# Fitting a minibinder to an integrase DNA-binding domain

A lone tyrosine stands out in this site on an integrase DNA-binding domain-containing protein from Pseudomonadota. It sits on a strand, while most of the site is helical, mixing small hydrophobic side chains with polar and charged ones.

Target sequence: MLTDTAVRNAKPKDKPYKIADSGGLYLLVKSAGKYWRMDYRYADKRKTLAIGVYPTVTLTAARKKRDEARELLTKEVDPALAKAVNKQVKKHANENTFQAIALE

Starting design, a 71-residue helical minibinder: SDEERRIIEEMLEALRRAPEMSEAEMRRRAREFIRKVFASPELARELELGGPDDPEDEAEAFFNLLLRASQ

A model of the two together, with the target as the first chain:
């Protein structure tokens, strides 16, 4: 649905707005920047995963992260929880880093 | 805080040991962990957990993480 050109050319407006791709992925365009997010449902609740900031995270990379999150959902794993846990693993990483990486 | 650090270290230990756990042990550890986390609002926020009204849902979510780590 989105193209690289559409993402690059998206301009801020008076109010923040969203441009949808697919699979719940969208670009949130604000005056401060362009942010990749994914809306999804888990345990009958609506949730949003923060994926990253354009252009550091490209459209292709955002789609890959979406697909990884969607695969976790097929295994009943909440991708937002997995991301938060992995962040804690990185803070405490030493000789046990290998096991933390396996969760991703 | 030191208690929050200890709770996180217990979580990391459970994830590391998950391949050695039965499912019953994983569920017990998940409930115990979530109970401790909801006693710490800052930690609940850092782990992006829901509100304390849904402790069984959050325990199931963490159980699913343990189960994946065990495989």
């Amino acid at each position: 649905m989105l193209t690289d050109t559409a993402v690059r050319n998206a301009k801020p407006k008076d109010k923040p707005y969203k441009i949808a791709d697919s699979g719940g992925l969208y670009l949130l365009v604000k005056s401060a920047g362009k942010y990749w997010r994914m809306d999804y449902r888990y345990a009958d609740k609506r949730k949003t995963l923060a994926i990253g900031v354009y252009p550091t995270v490209t459209l292709t990379a955002a789609r890959k992260k979406r697909d990884e999150a969607r695969e976790l959902l097929t295994k009943e794993v909440d991708p937002a929880l997995a991301k938060a846990v992995n962040k804690q693993v990185k803070k405490h990483a030493n000789e046990n880093t290998f096991q933390a990486i396996a969760l991703e | 805080s030191d208690e929050e650090r200890r709770i996180i270290e217990e979580m990391l230990e459970a994830l590391r040991r998950a391949p050695e756990m039965s499912e019953a042990e994983m569920r017990r550890r998940a409930r115990e962990f979530i109970r401790k986390v909801f006693a710490s609002p800052e930690l609940a926020r850092e782990l992006e957990l829901g509100g304390p009204d849904d402790p069984e849902d959050e325990a199931e979510a963490f159980f699913n993480l343990l189960l994946r780590a065990s495989q």

All structures and binding effects here are predicted by computer, not measured in a laboratory. Every edit is to the binder, and each variant is built on and compared with the working design, the best one so far.

## The end of helix 4

The first variant combines Leu67 to Arg with Arg68 to Leu, and the modelled interface improves greatly. Position 67 had no steady contact, but as arginine it forms a salt bridge with the target's Glu76. The old Arg68 lay against the target's Leu72 and Val77, close to the like charge of Lys75. Leucine drops that charge and meets the target's Val77 and Leu103, while binder Leu15 gains contact with target Ile101.

Better charge matching is a plausible reason, though either edit could be responsible. Both enter the working design.

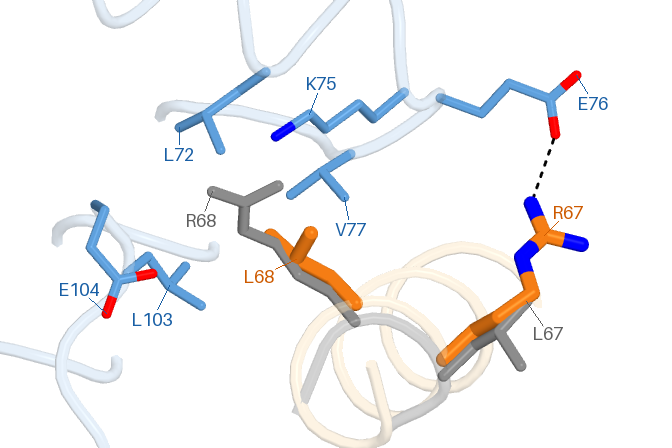
Leu67 to Arg and Arg68 to Leu, with old side chains gray, new ones orange, and target residues including Lys75, Glu76 and Val77 blue. In every panel, a dashed line is a polar contact in that particular model; the text counts only contacts that most of the models share.

## The middle of the interface

With Glu46 to Ser, Ala61 to Gly and Phe62 to Leu, the binder is predicted to bind much more weakly. Ser46, in helix 3, loses glutamate's hydrogen bond to the target's Gln88. In helix 4, Gly61 and Leu62 only graze the target's Tyr42 and Leu81, where their predecessors packed. Binder Asn64 also loses its hydrogen bond to Tyr42. Three smaller side chains probably leave the interface underfilled.

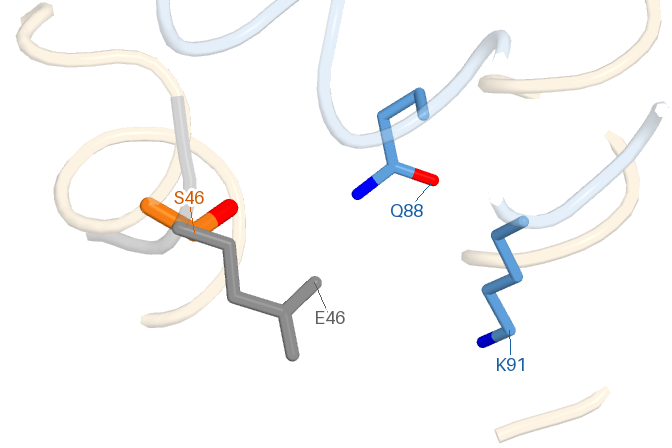
Glu46 to Ser beside the target's Gln88 and Lys91.

Leu49 to Ser, Ala61 to Leu and Leu65 to Met together prove strongly deleterious in the prediction. No reliable binding arrangement emerges. Loop residue Leu49 only brushed the target's Leu81, but Ala61 rested on Tyr42, and Leu65 covered Leu81, Ala82 and Val85. Crowding at the tyrosine is one possible explanation.

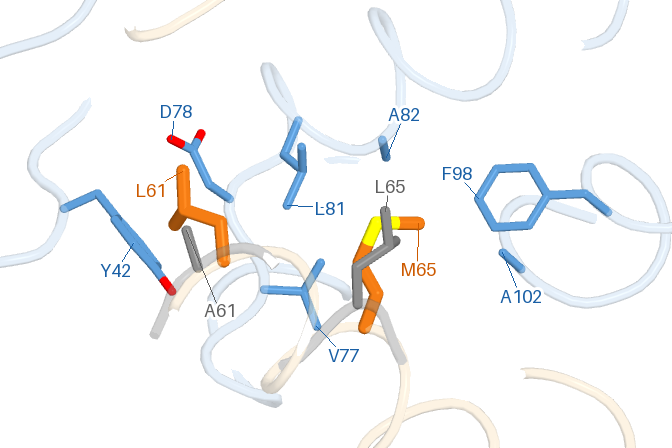
Ala61 to Leu and Leu65 to Met, with the target's Tyr42, Leu81 and Ala82.

A variant carrying Ile7 to Arg and Leu47 to Tyr underperforms badly in silico. Its position on the target is uncertain. Ile7, in helix 1, had no steady contact, whereas Leu47, in helix 3, sat on the target's Ala84. A large ring with a hydroxyl may fit that small nonpolar spot poorly.

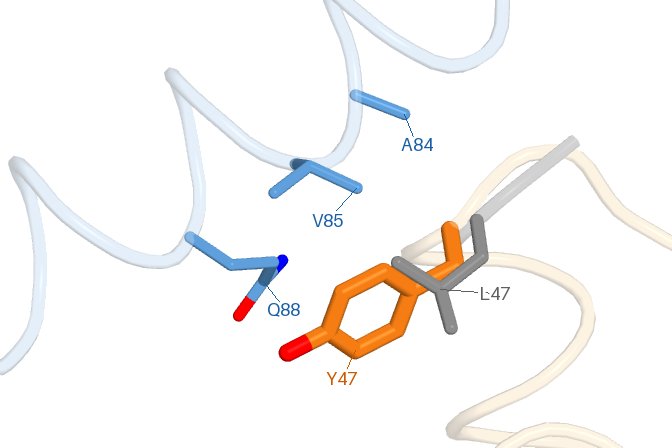
Leu47 to Tyr near the target's Ala84, Val85 and Gln88.

## Helix 1 and the hydrophobic face

Pairing Ile8 to His with Glu48 to Trp makes the modelled interaction much weaker. His8, in helix 1, still meets the target's Gln88 and His92, as isoleucine did. Trp48, in a loop, loses glutamate's slight touch on target Ala80. Elsewhere, binder Leu15 and Leu68 part from target Ile101 and Leu103, and binder Asp54 loses its salt bridge to Lys45. The local contacts alone do not explain the drop.

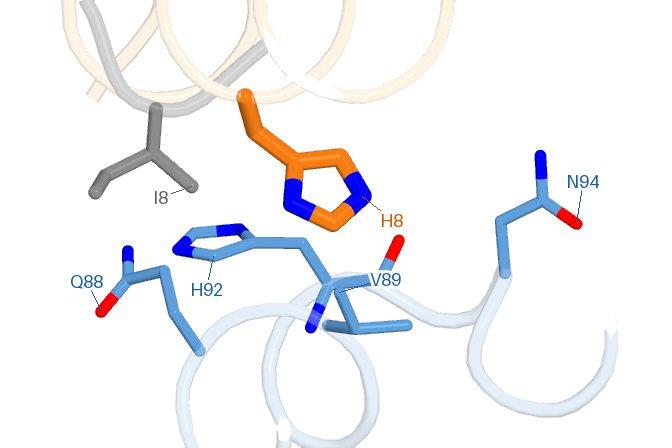
Ile8 to His with the target's Gln88, Val89 and His92.

Next come Leu47 to His and Leu68 to Glu, and the modelled interface deteriorates sharply. The binder cannot be placed with confidence. These leucines covered the target's Ala84, Val77 and Leu103, and polar replacements would probably pay for shedding water there with little in return.

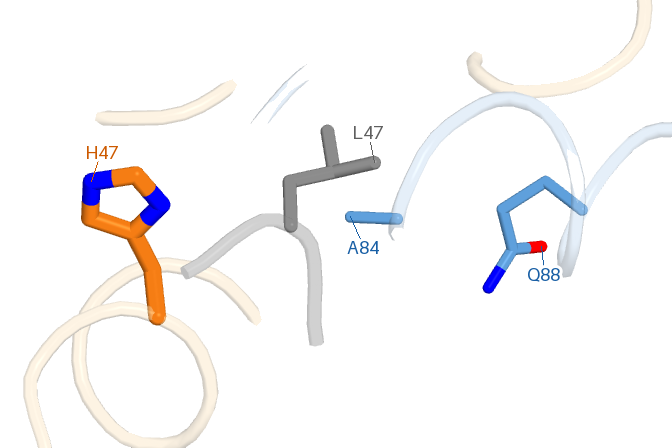
Leu47 to His, laid onto the earlier design's pose, near the target's Ala84 and Gln88.

Arg5 to Leu, Phe62 to Met and Leu65 to Arg are predicted to be highly deleterious as a set. The complex has no dependable geometry. Arg5, in helix 1, merely skimmed the target's His92, but Phe62 and Leu65 both leaned on its Leu81. Putting a charge into that hydrophobic cluster is a likely liability.

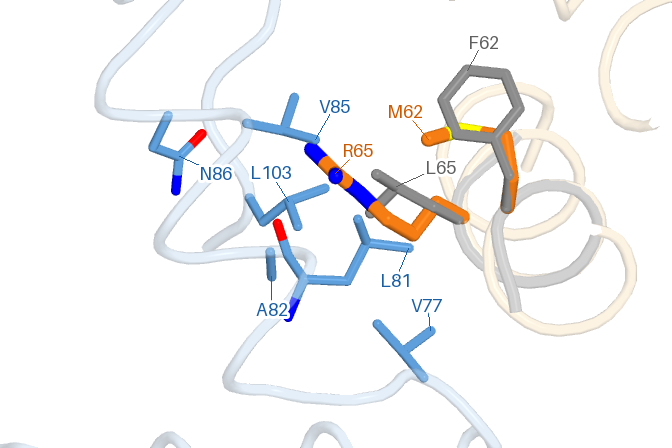
Phe62 to Met and Leu65 to Arg, laid onto the earlier design's pose, with the target's Leu81, Ala82 and Val85.

Combining Ile8 to His with Leu65 to Trp gives far weaker predicted binding. Again no trustworthy placement appears. Histidine at 8 still allowed one earlier, which suggests that tryptophan is too bulky for leucine's place on the target's Leu81, Ala82 and Val85.

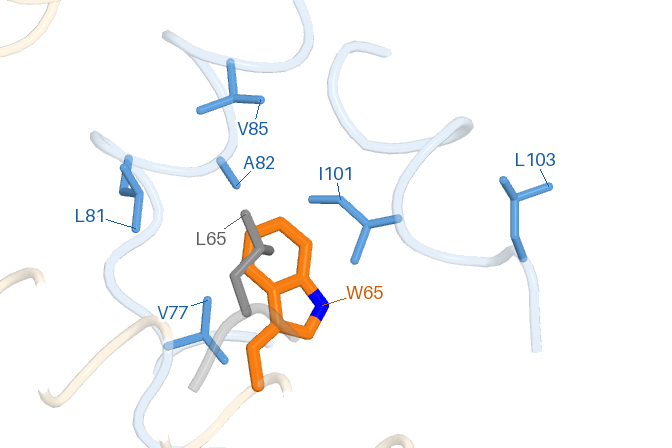
Leu65 to Trp among the target's Val77, Leu81, Ala82 and Val85.

The variant with Leu12 to Phe and Asp54 to Glu underperforms in silico. In helix 1, Phe12 keeps leucine's contacts with the target's Val89 and His92 and adds Gln88 and Phe98. Loop residue Glu54 hardly reaches the target's Lys45, and binder Asp53 takes over the salt bridge. Binder Leu68 loses target Leu103. A wider footprint does not guarantee a better design.

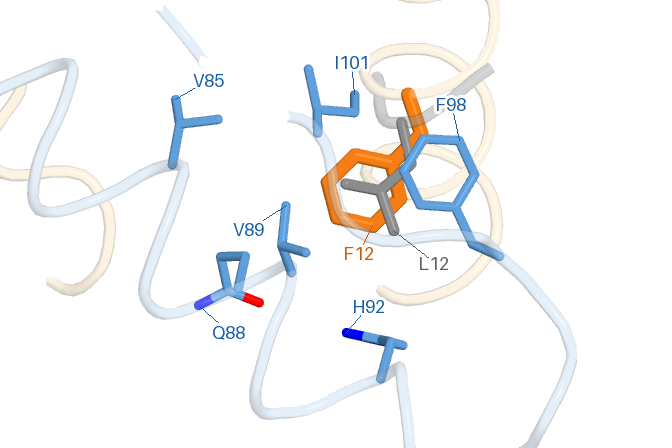
Leu12 to Phe with the target's Gln88, Val89, His92 and Phe98.

## Helix 3 and the edges of the site

After Glu46 to Leu and Leu68 to Met, the modelled interaction gets much weaker. Leu46 cannot hydrogen-bond to the target's Gln88 and only skims it. Met68 keeps target Val77 but trades Leu103 for Leu72 and Ile101. Binder Leu47 also slips off target Ala84, so the lost hydrogen bond may have helped seat helix 3.

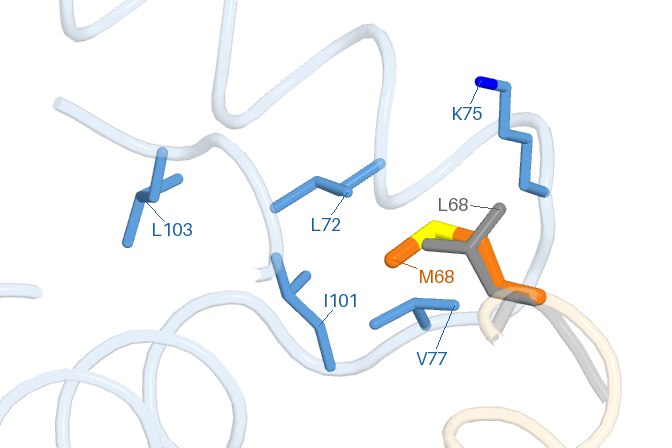
Leu68 to Met with the target's Leu72, Val77, Ile101 and Leu103.

Glu48 to Ala with Asp57 to Asn is predicted to be roughly neutral. Ala48 settles on the target's Ala80, which glutamate only brushed. Uncharged Asn57, in helix 4, gives up a salt bridge to the target's Lys45, and binder Asp54 loses its bridge too. New packing may offset these losses, or the exposed charge pairs may contribute little. The working design stays as it is.

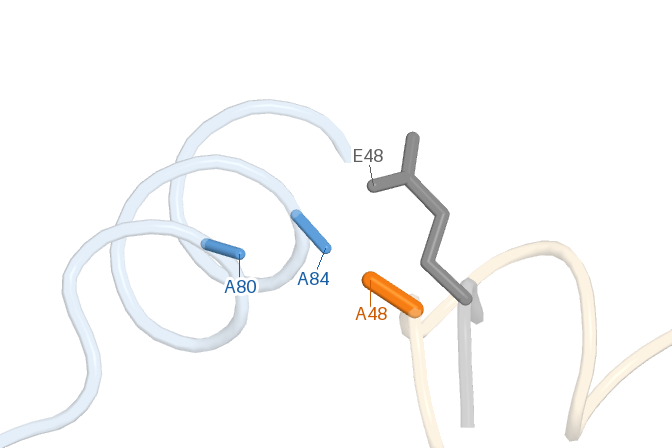
Glu48 to Ala beside the target's Ala80 and Ala84.

With Arg5 to Ser, Ile8 to Thr and Glu48 to Val, the modelled interface deteriorates. Ser5 and Val48 lose faint contacts with the target's His92 and Ala80. Thr8 keeps His92 but lets go of Gln88, perhaps because it is shorter than isoleucine. Binder Asp54 and Leu68 also separate from target Lys45 and Leu103.

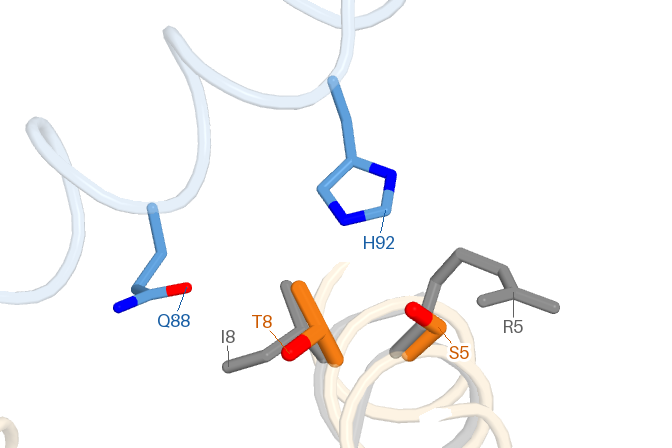
Arg5 to Ser and Ile8 to Thr near the target's Gln88 and His92.

Leu47 to Asn plus Glu48 to Gln is predicted to bind far more weakly. No convincing complex forms. Glu48 had little contact to lose, so suspicion falls on the polar amide replacing leucine against the target's Ala84. Tyrosine, histidine and asparagine at 47 have now all accompanied this result, though each came with another edit.

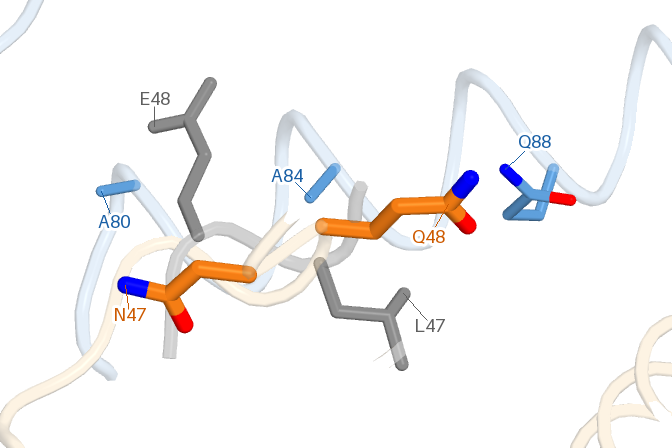
Leu47 to Asn and Glu48 to Gln, laid onto the earlier design's pose, with the target's Ala80, Ala84 and Gln88.

Ile8 to Val and Glu46 to Leu together underperform by a wide margin in silico. Val8 loses the target's His92 and scarcely reaches Gln88, while Leu46 again forfeits the hydrogen bond. Binder Leu15, Phe62 and Leu68 lose packing too. Releasing Gln88 from both sides may loosen the wider interface.

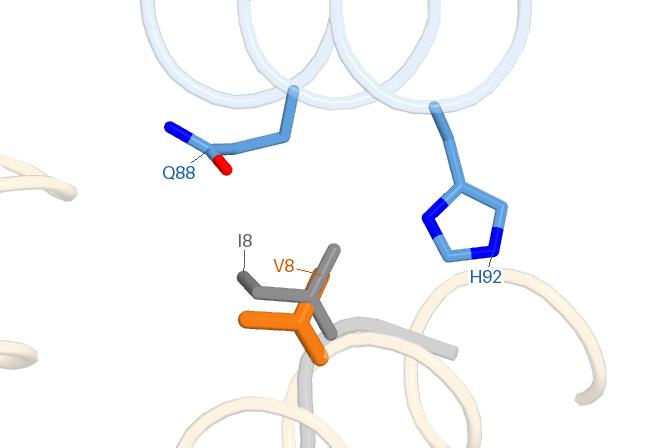
Ile8 to Val beside the target's Gln88 and His92.

## The loop and the helix faces

Asp54 to Glu returns, this time with Leu65 to Val, and the modelled interaction gets stronger. Glu54 makes only glancing contact with the target's Lys45, in place of aspartate's salt bridge. Val65 keeps target Leu81 but gives up Ala82 and Val85. These reduced contacts do not explain the gain, although a compact side chain might let helix 4 sit more comfortably. Both edits join the working design.

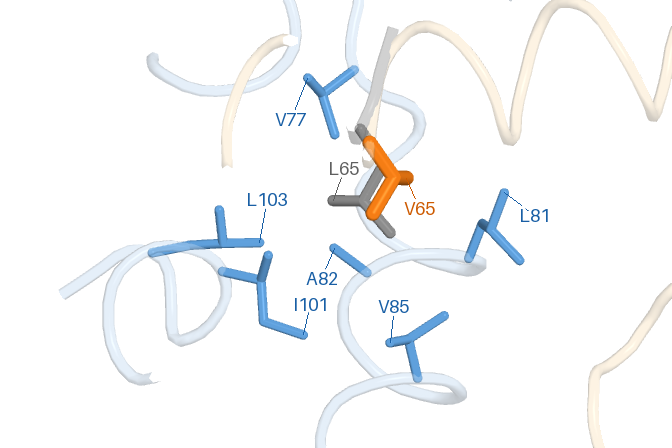
Leu65 to Val with the target's Leu81, Ala82 and Val85.

A variant with Ile7 to Leu, Leu12 to Ala and Val37 to Ala is predicted to bind more tightly. Neither position 7 nor position 37, in helix 2, has a steady target contact before or after. Ala12 only grazes the target's Val89 and His92, where leucine packed.

Binder Glu9 now meets target His92, Leu47 reaches Val85, and Glu46 regains its hydrogen bond to Gln88, while Met11 leaves Gln88. Less bulk at 12 may let the helices settle, consistent with the poorer phenylalanine variant. All three edits are carried forward.

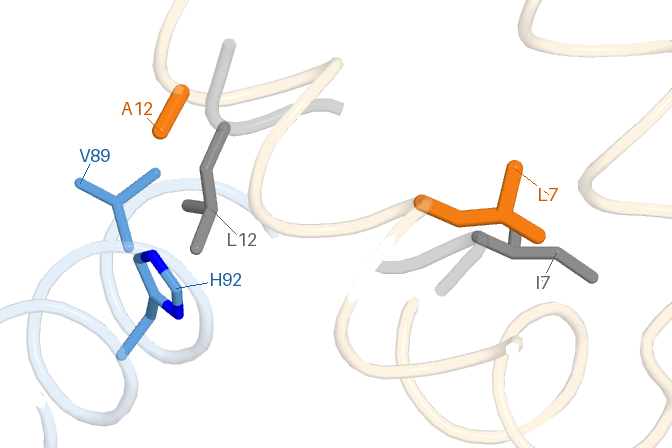
Ile7 to Leu and Leu12 to Ala near the target's Val89 and His92.

With Glu54 to Phe and Val65 to Ala, the modelled interface deteriorates severely. The binder has no well-defined position. In the working design, Glu54 now forms a salt bridge with the target's Lys45, and Val65 rests on its Leu81. Phenylalanine cannot pair charges, and alanine may be too short to fill the space.

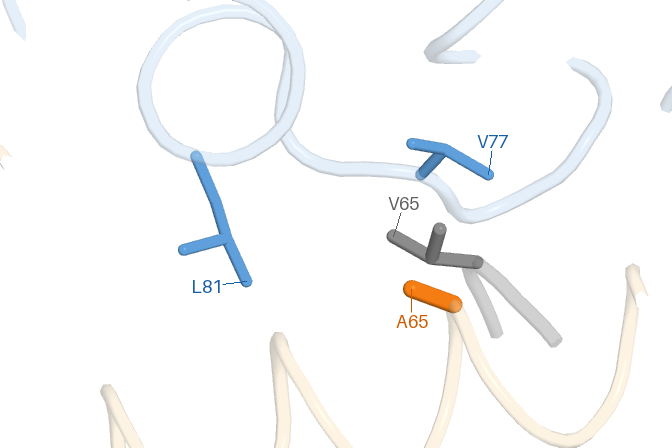
Val65 to Ala beside the target's Val77 and Leu81.

## What this target wants

The best design carries Leu7, Ala12, Ala37, Glu54, Val65, Arg67 and Leu68. It far outperforms the start in silico, with a confidently predicted interface.

Final sequence: SDEERRLIEEMAEALRRAPEMSEAEMRRRAREFIRKAFASPELARELELGGPDEPEDEAEAFFNVLRLASQ

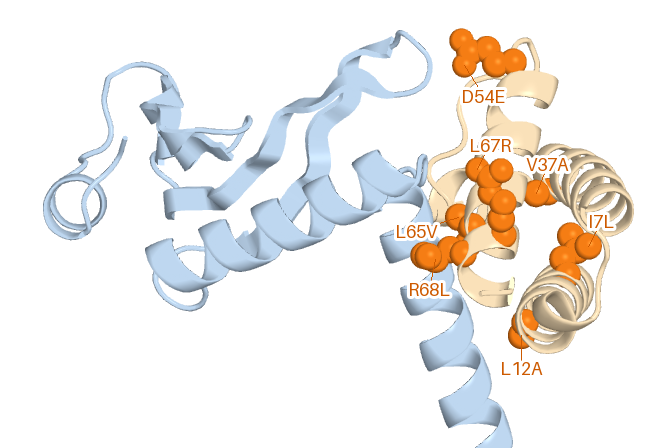
The final complex, with the target pale blue, the binder pale orange, and side chains that differ from the start as orange spheres.

Because edits always came in groups, advice on single positions is inference. The predictions favor a hydrophobic center of moderate bulk. Binder Leu47 covers the target's Ala84 and Val85, Phe62 meets Val85, Val65 sits on Leu81, and Leu68 on Val77. Binder Ala61 fits against target Tyr42, and Ile8 spans Gln88 and His92, with a small residue nearby at 12.

Around this center, they favor matched polar partners. Binder Glu46 hydrogen-bonds to target Gln88, and Asn64 to Tyr42 and the Glu76 backbone. Binder Arg67 and Arg5 pair with target Glu76 and Glu95. Binder Glu54 and Asp57 face target Lys45, although those bridges appear more dispensable.

The predictions argue against polar side chains at binder position 47, charge at 65 or 68, very large or very small residues at 65, shortening Ile8, and giving up the hydrogen bond at 46.